The target was the S23 ribosomal protein from Mesotoga, possibly a single domain of it: MEFKNLIIWQKAVELAESVYSLIHKFPSFETFGLGNQLRKASVSIPSNIAEGSARGHAKEYIQFLYQSRGSLAEVITQVELAMKFGYAEASETLKIDALCVELSKMINLTITSLKSKLVRS

The starting binder was a nanobody: QVQLVETGGGLVQPGGSLKLSCAASGSIFSAYGMGWYRQAPGKQRELVATMSTLGSADSEDSVKGRFTISRDNAKNTVYLQMNSLKPEDTAVYYCNALRLLSPGSNYWGQGTQVTVSS

In silico complex, binder last:
């Protein structure tokens, strides 16, 4: 199946879009600082989902999902920092928070499902 | 300060219906994702349904087609409509509010008992 049909991938792309919108509000001195870090982390989530699903092996897919989960933790941390630094208000992060909650659940569920299939075989 | 109050539990016969309610503060309702969990005797607490801050609703496969989460923005309340109830649905049902980013937390109500038996 083409990875673009995966709900988990679609939600990860939505998160990246929301993160990019938030970064537009950052001061220019953060372009290569927090802004750059946050862009990279947000892009890595859907990228690792797509690469893992395309490889066709459950063990590899699990490894790429762990990488996406790590990048998701980076996004959460860096958006938190943006709020503490005054670059974003809490009200401006509602969609990002909702997507992070959804993605965390989907990634964990997918990992559990893939591990369960490996044990049965 | 966050408070979640569940109501609507009770005893019902198999095939019956119940509607659970969870009243939340306005700040919780607008900023937190809401969910319903249940814990049957001797089992782990499990997710039943979720409602995102953006209004996206989902029910878990074990109850899909029978349970529906919904919200009333005017009353800052989320609901769990439970239809076609089975003895296996007997559990304490908990309301949950979750936000990861500050000023976020993971809040739980006290729970409401649902018992399905003849």
């Amino acid at each position: 199946m083409e990875f673009k049909n995966l709900i988990i991938w679609q939600k990860a792309v939505e998160l990246a879009e929301s993160v990019y919108s938030l970064i537009h509000k950052f001061p220019s001195f953060e372009t290569f600082g927090l802004g750059n870090q946050l862009r990279k982390a947000s892009v890595s989530i859907p990228s690792n989902i797509a690469e893992g699903s395309a490889r066709g092996h459950a063990k590899e897919y699990i490894q790429f999902l762990y990488q996406s989960r790590g990048s998701l933790a980076e996004v959460i941390t860096q958006v938190e920092l943006a709020m503490k630094f005054g670059y974003a208000e809490a009200s401006e992060t509602l969609k990002i928070d909702a997507l992070c909650v959804e993605l965390s659940k989907m990634i964990n569920l997918t990992i559990t499902s893939l591990k369960s299939k490996l044990v049965r075989s | 300060q966050v408070q979640l109050v569940e109501t609507g539990g009770g005893l019902v016969q198999p095939g019956g219906s119940l509607k659970l309610s969870c009243a939340a503060s306005g700040s919780i309702f607008s900023a937190y994702g809401m969910g319903w969990y249940r814990q049957a005797p001797g089992k782990q607490r499990e997710l039943v349904a979720t409602m995102s801050t953006l209004g996206s609703a989902d029910s878990e496969d074990s109850v899909k087609g029978r349970f529906t989460i919904s919200r009333d923005n005017a009353k800052n309340t989320v609901y769990l409509q439970m239809n076609s109830l089975k003895p296996e649905d007997t559990a304490v049902y908990y309301c949950n509010a979750l936000r990861l980013l500050s000023p976020g937390s993971n809040y739980w109500g006290q729970g409401t008992q649902v018992t399905v038996s003849s």

The site lay on the target's helices. From the binder's CDR3, Leu101 packed among target Ile76, Val79, Glu80, Met83, Thr93 and Asp97, and the backbone at binder positions 100 and 101 hydrogen-bonded to Asp97. Numbering is sequential along each chain, with no antibody scheme applied. All structures and binding outcomes here were computed, not measured.

The first variant, L54P with L101R, was predicted to bind far less tightly than the starting template. Binder Leu54, in CDR2, had rested on target Lys95, and the variant had no reliable pose. Proline constrains a loop, and arginine brings charge into Leu101's largely hydrophobic pocket, so either could have been responsible.

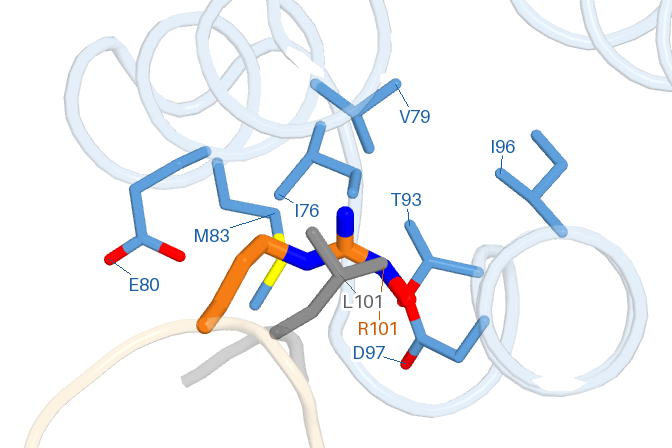
L101R beside target Ile76, Val79, Glu80 and Met83, with the old side chain gray, the new one orange and target residues blue. Only one of the repeated predictions is pictured each time, with dashes for its possible hydrogen bonds; the description keeps to bonds found in a majority of the models.

Upon S52D and L101E, the modelled complex formed much less readily. Binder Ser52 had only grazed target Ala98 and Glu102. No placement was convincing, plausibly because both new carboxylates would face acidic neighbours: Glu102 for one, Glu80 and Asp97 for the other.

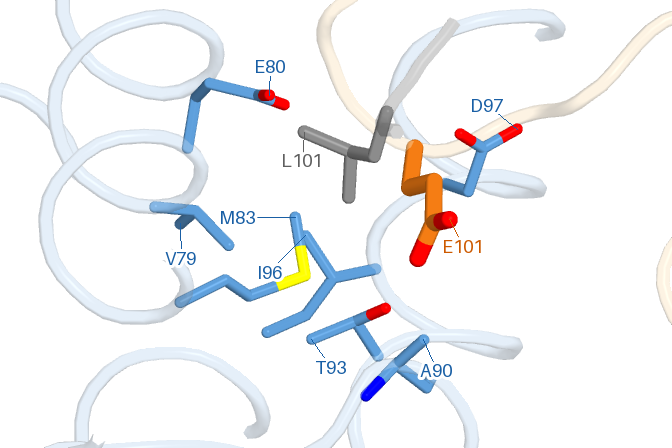
L101E laid onto the template's pose, near target Val79, Glu80, Met83 and Asp97.

Under S30M and R99K, predicted affinity fell steeply, and the pose became uncertain. Binder Ser30, in CDR1, had made no lasting contact, whereas Arg99 had hydrogen-bonded to target Thr93 and lain against Asp97. Lysine keeps the charge but lacks the broad guanidinium, which may have mattered.

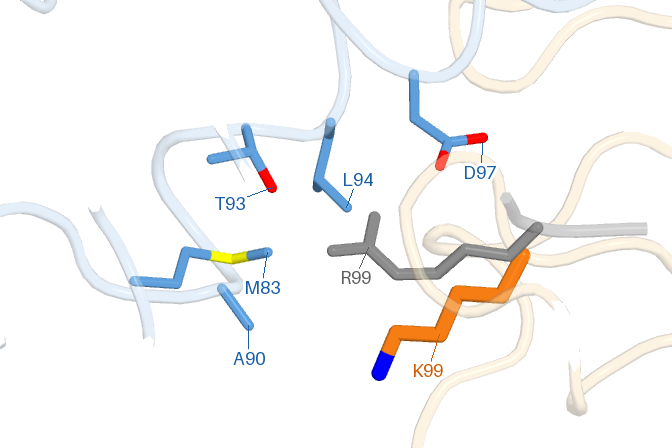
R99K laid onto the template's pose, near target Thr93 and Asp97.

For S30G with A31F, the computed verdict was neutral. Binder Ala31 had brushed target Leu94; the phenylalanine packed against both Leu94 and Ala90, and Gly30 came just within reach of Leu94. The added contact brought no evident benefit, and the template stayed unchanged.

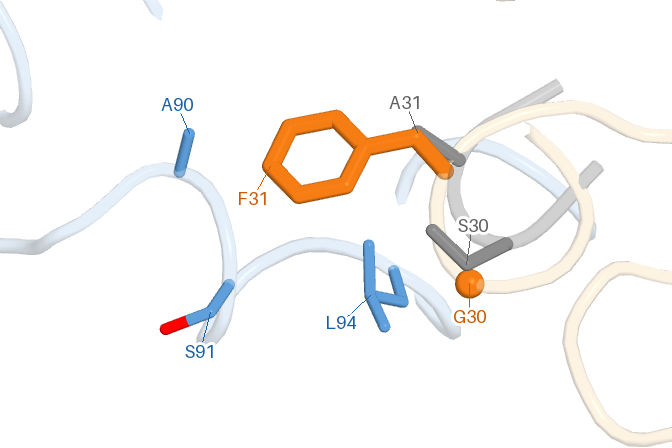
A31F and S30G with target Ala90, Ser91 and Leu94.

The L100H, L101G variant was expected to bind much more weakly than the template. Binder Leu100 had covered target Cys100 and Val101. Histidine is more polar, and glycine would leave the neighbouring pocket empty, so the lack of a credible pose probably reflected lost hydrophobic packing.

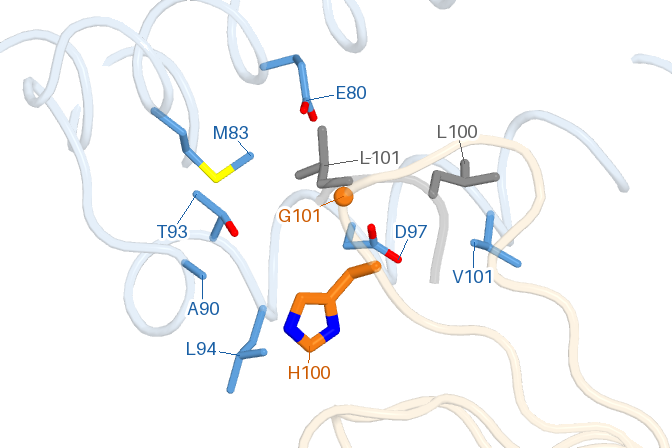
L101G and L100H laid onto the template's pose, near target Met83, Asp97 and Val101.

With R99K and P103T, the complex was predicted to form less readily, again without a dependable pose. Binder Pro103 had hardly touched target Ala90, though it may have stiffened CDR3. Lys99 had now appeared with different partners in variants that lost ground, which cast suspicion on it without isolating it.

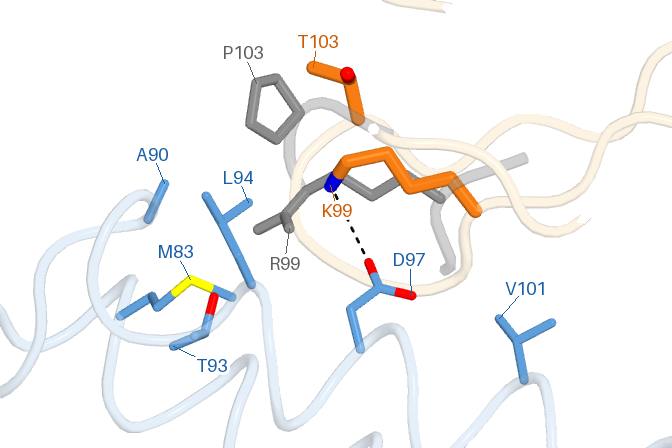
R99K and P103T with target Ala90, Thr93 and Asp97.

Under G33S and T50I, modelled affinity rose sharply. Binder Gly33, in CDR1, had made no steady contact, while serine packed on target Val101. In CDR2, isoleucine turned a glancing contact with target Lys105 into real packing, as suits the hydrocarbon stem of a lysine. Binder Tyr37, in the framework, gained a hydrogen bond to Lys105 and Asp58 reached target Met106, although Leu101 lost Thr93. The pair seemed to broaden the interface beyond CDR3, and this became the template.

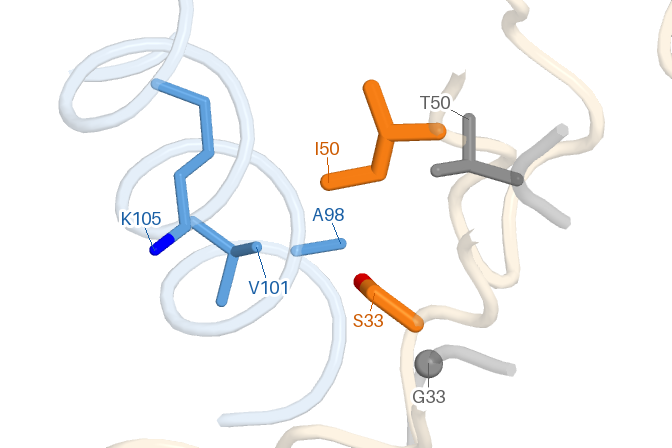
T50I and G33S with target Ala98, Val101 and Lys105.

The computed verdict on T53A with L54I was a gain, and both were carried forward. The local contacts did not explain it: binder residue 53 still skimmed target Leu94 and Ala98, and residue 54 still packed on Lys95 and Ala98. Further off, binder Leu101 picked up packing on Glu80 and Thr93, while Asp58 and Glu60 lost theirs on target Met106 and Leu109. The nanobody may have settled a little differently.

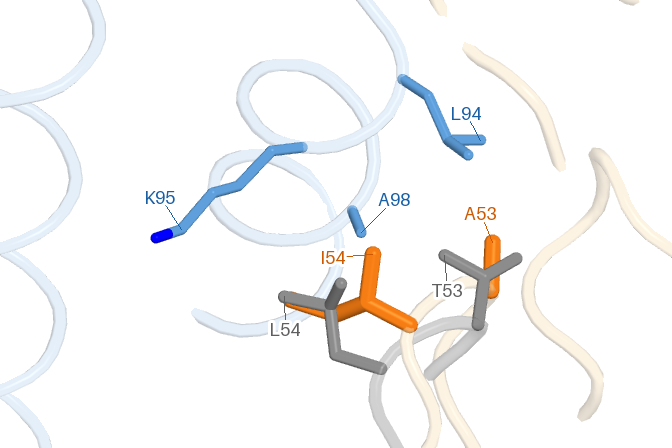
L54I and T53A with target Leu94, Lys95 and Ala98.

The I54F, R99T variant was predicted to bind far less tightly than this template and could not be placed with confidence. Binder Arg99 had been hydrogen-bonding to target Thr93 and the backbone of Ala90, probably beyond a threonine's reach. A phenyl ring may also have been too bulky where Ile54 met target Lys95 and Ala98.

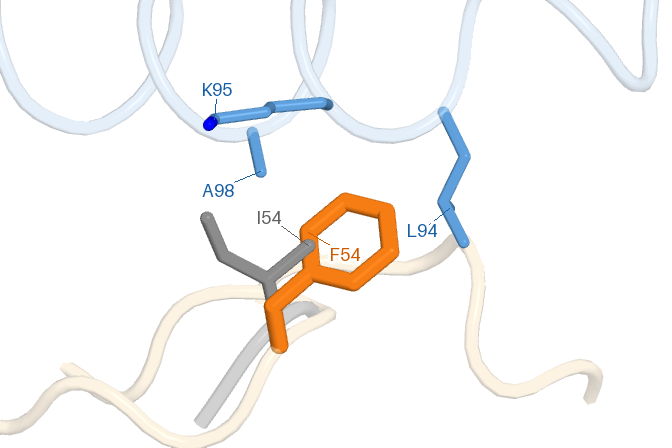
I54F laid onto the template's pose, near target Leu94, Lys95 and Ala98.

Upon D58W and L98E, the modelled complex formed more readily. Binder Asp58 had scarcely met target Met106, whereas tryptophan spread over Ile7, Met106 and Leu109, a hydrophobic patch well suited to an indole. In CDR3, Glu98 kept the leucine's packing on target Val101 and added a salt bridge to Lys105. Binder Ile50 now packed on Glu102, Lys105 and Met106, while Arg99 gave up its hydrogen bonds. Either mutation could have driven the gain, and both entered the template.

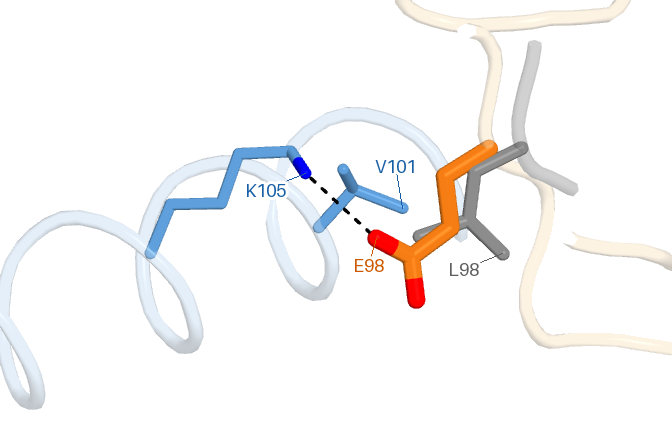
L98E with target Val101 and Lys105.

Under R99N and L100Y, expected affinity dropped a long way, leaving no trustworthy pose. Binder Arg99 had still lain against target Asp97, where asparagine would offer neither its length nor its charge. Tyrosine may have crowded target Cys100 and Val101, which Leu100 had covered.

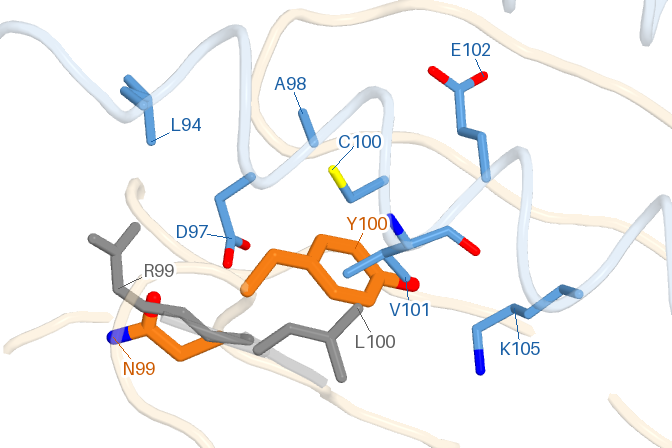
L100Y and R99N laid onto the template's pose, near target Asp97, Cys100 and Val101.

For A31I with R99H, the prediction was a heavy loss, with no clear pose. Binder Ala31 had lightly touched target Leu94 and Asp97. Since an earlier template had tolerated phenylalanine there, the likelier cause was exchanging Arg99 for a shorter, mostly neutral histidine beside Asp97.

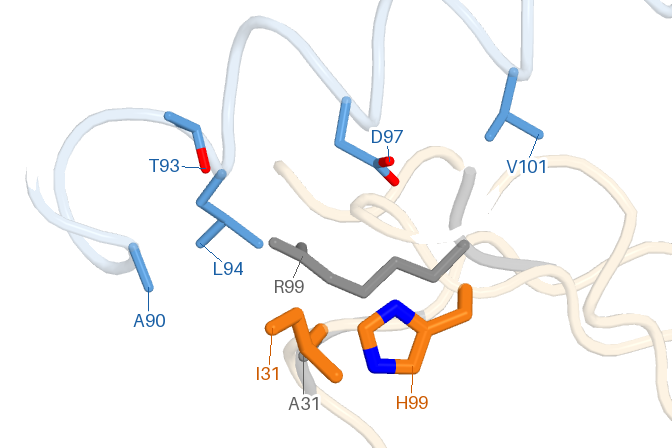
R99H and A31I laid onto the template's pose, near target Thr93, Leu94 and Asp97.

The S56D, L101E variant was computed to bind much less tightly than the template, and its placement was unresolved. Binder Ser56, in CDR2, had hydrogen-bonded to target Lys11 and Glu102; aspartate might suit the former but repel the latter. Glu101 once more put an acid where leucine had packed between target Glu80 and Asp97.

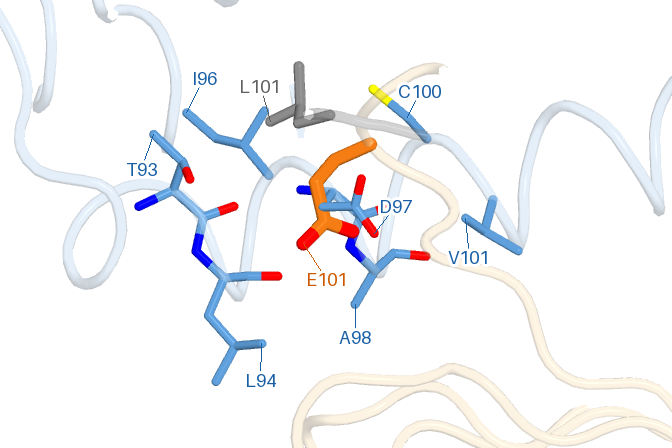
L101E laid onto the template's pose, near target Thr93, Ile96 and Asp97.

With S33Y and I54E, the predicted complex formed far less readily. Binder Ser33 had fitted against target Val101, perhaps with no room for a ring, and Ile54 had packed on Leu94, Lys95 and Ala98. Glutamate could in principle pair with Lys95, but would be a poor cover for the other two. No reliable pose emerged to test either idea.

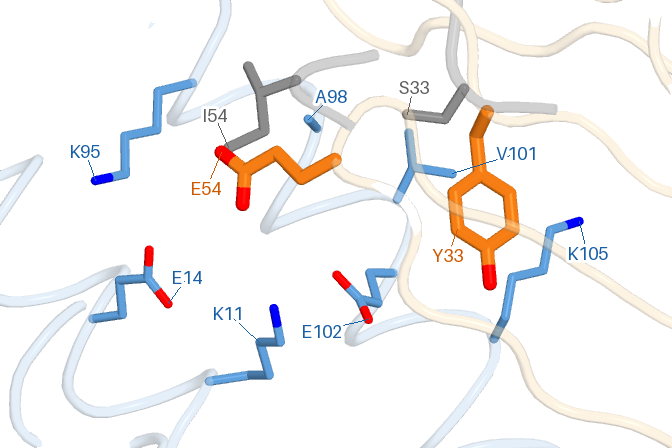
S33Y and I54E near target Lys95, Ala98, Val101 and Glu102.

Under S30R and S56I, modelled affinity moved downward. Binder residue 30 lost its faint touch on target Leu94. Ile56, lacking a hydroxyl, only grazed target Lys11 and Glu102, and binder Trp58 slipped off Ile7. Since glycine had been tolerated at 30, the lost hydrogen bonds seemed the better explanation.

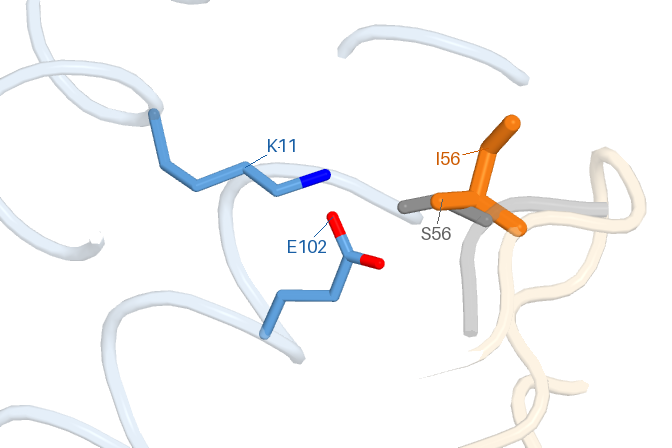
S56I with target Lys11 and Glu102.

For A31G with E98Y, the computed verdict was a large loss, without a settled pose. Glycine removed the binder methyl that had skimmed target Leu94 and Asp97, and tyrosine could not keep Glu98's salt bridge to target Lys105. Leucine had served at 98 without that bridge, so the ring's bulk or a loosened CDR1 may also have counted.

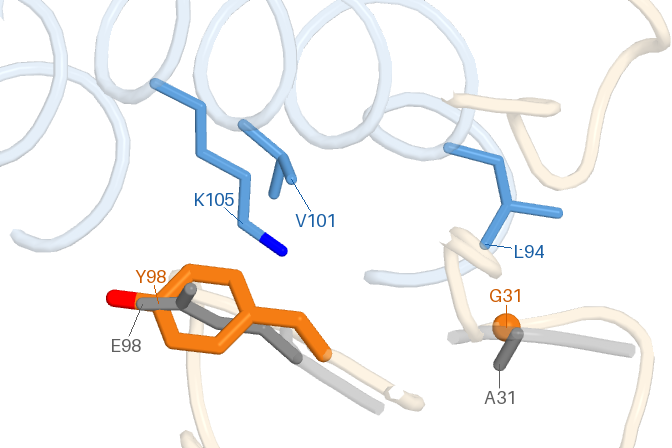
E98Y and A31G laid onto the template's pose, near target Leu94, Val101 and Lys105.

The best design carried G33S, T50I, T53A, L54I, D58W and L98E, and was predicted to bind far better than the start, with a confidently modelled interface: QVQLVETGGGLVQPGGSLKLSCAASGSIFSAYSMGWYRQAPGKQRELVAIMSAIGSAWSEDSVKGRFTISRDNAKNTVYLQMNSLKPEDTAVYYCNAERLLSPGSNYWGQGTQVTVSS

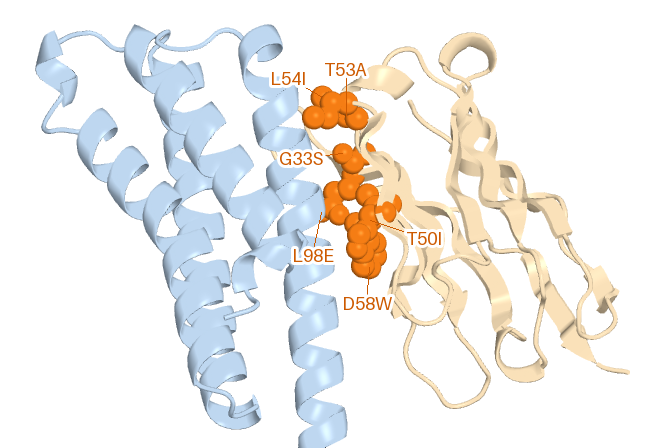
The final complex, with the target pale blue, the binder pale orange and the side chains that differ from the start as orange spheres.

Mutations always came in pairs, so each positional preference is an inference. In CDR3, the predictions favored leucine at binder 101 for the pocket lined by target Ile76, Val79 and Met83, leucine at 100 over Cys100 and Val101, and arginine at 99 against Asp97. The loop's backbone bonded to Asp97, and binder Ser102 to Glu80.

Elsewhere they favored a small serine at binder 33 against target Val101, aliphatic side chains at 50 and 54, a hydroxyl at 56 between Lys11 and Glu102, and tryptophan at 58 over Ile7, Met106 and Leu109. Target Lys105 was best served by packing from binder Leu47 and Ile50, hydrogen bonds from Tyr37 and Asn96, and an acid at 98. The changes to avoid, on these predictions, were charge or glycine at 101, any tested replacement of Arg99, Leu100 or Ser56, aromatic rings at 33, 54 or 98, and proline or glutamate at 54.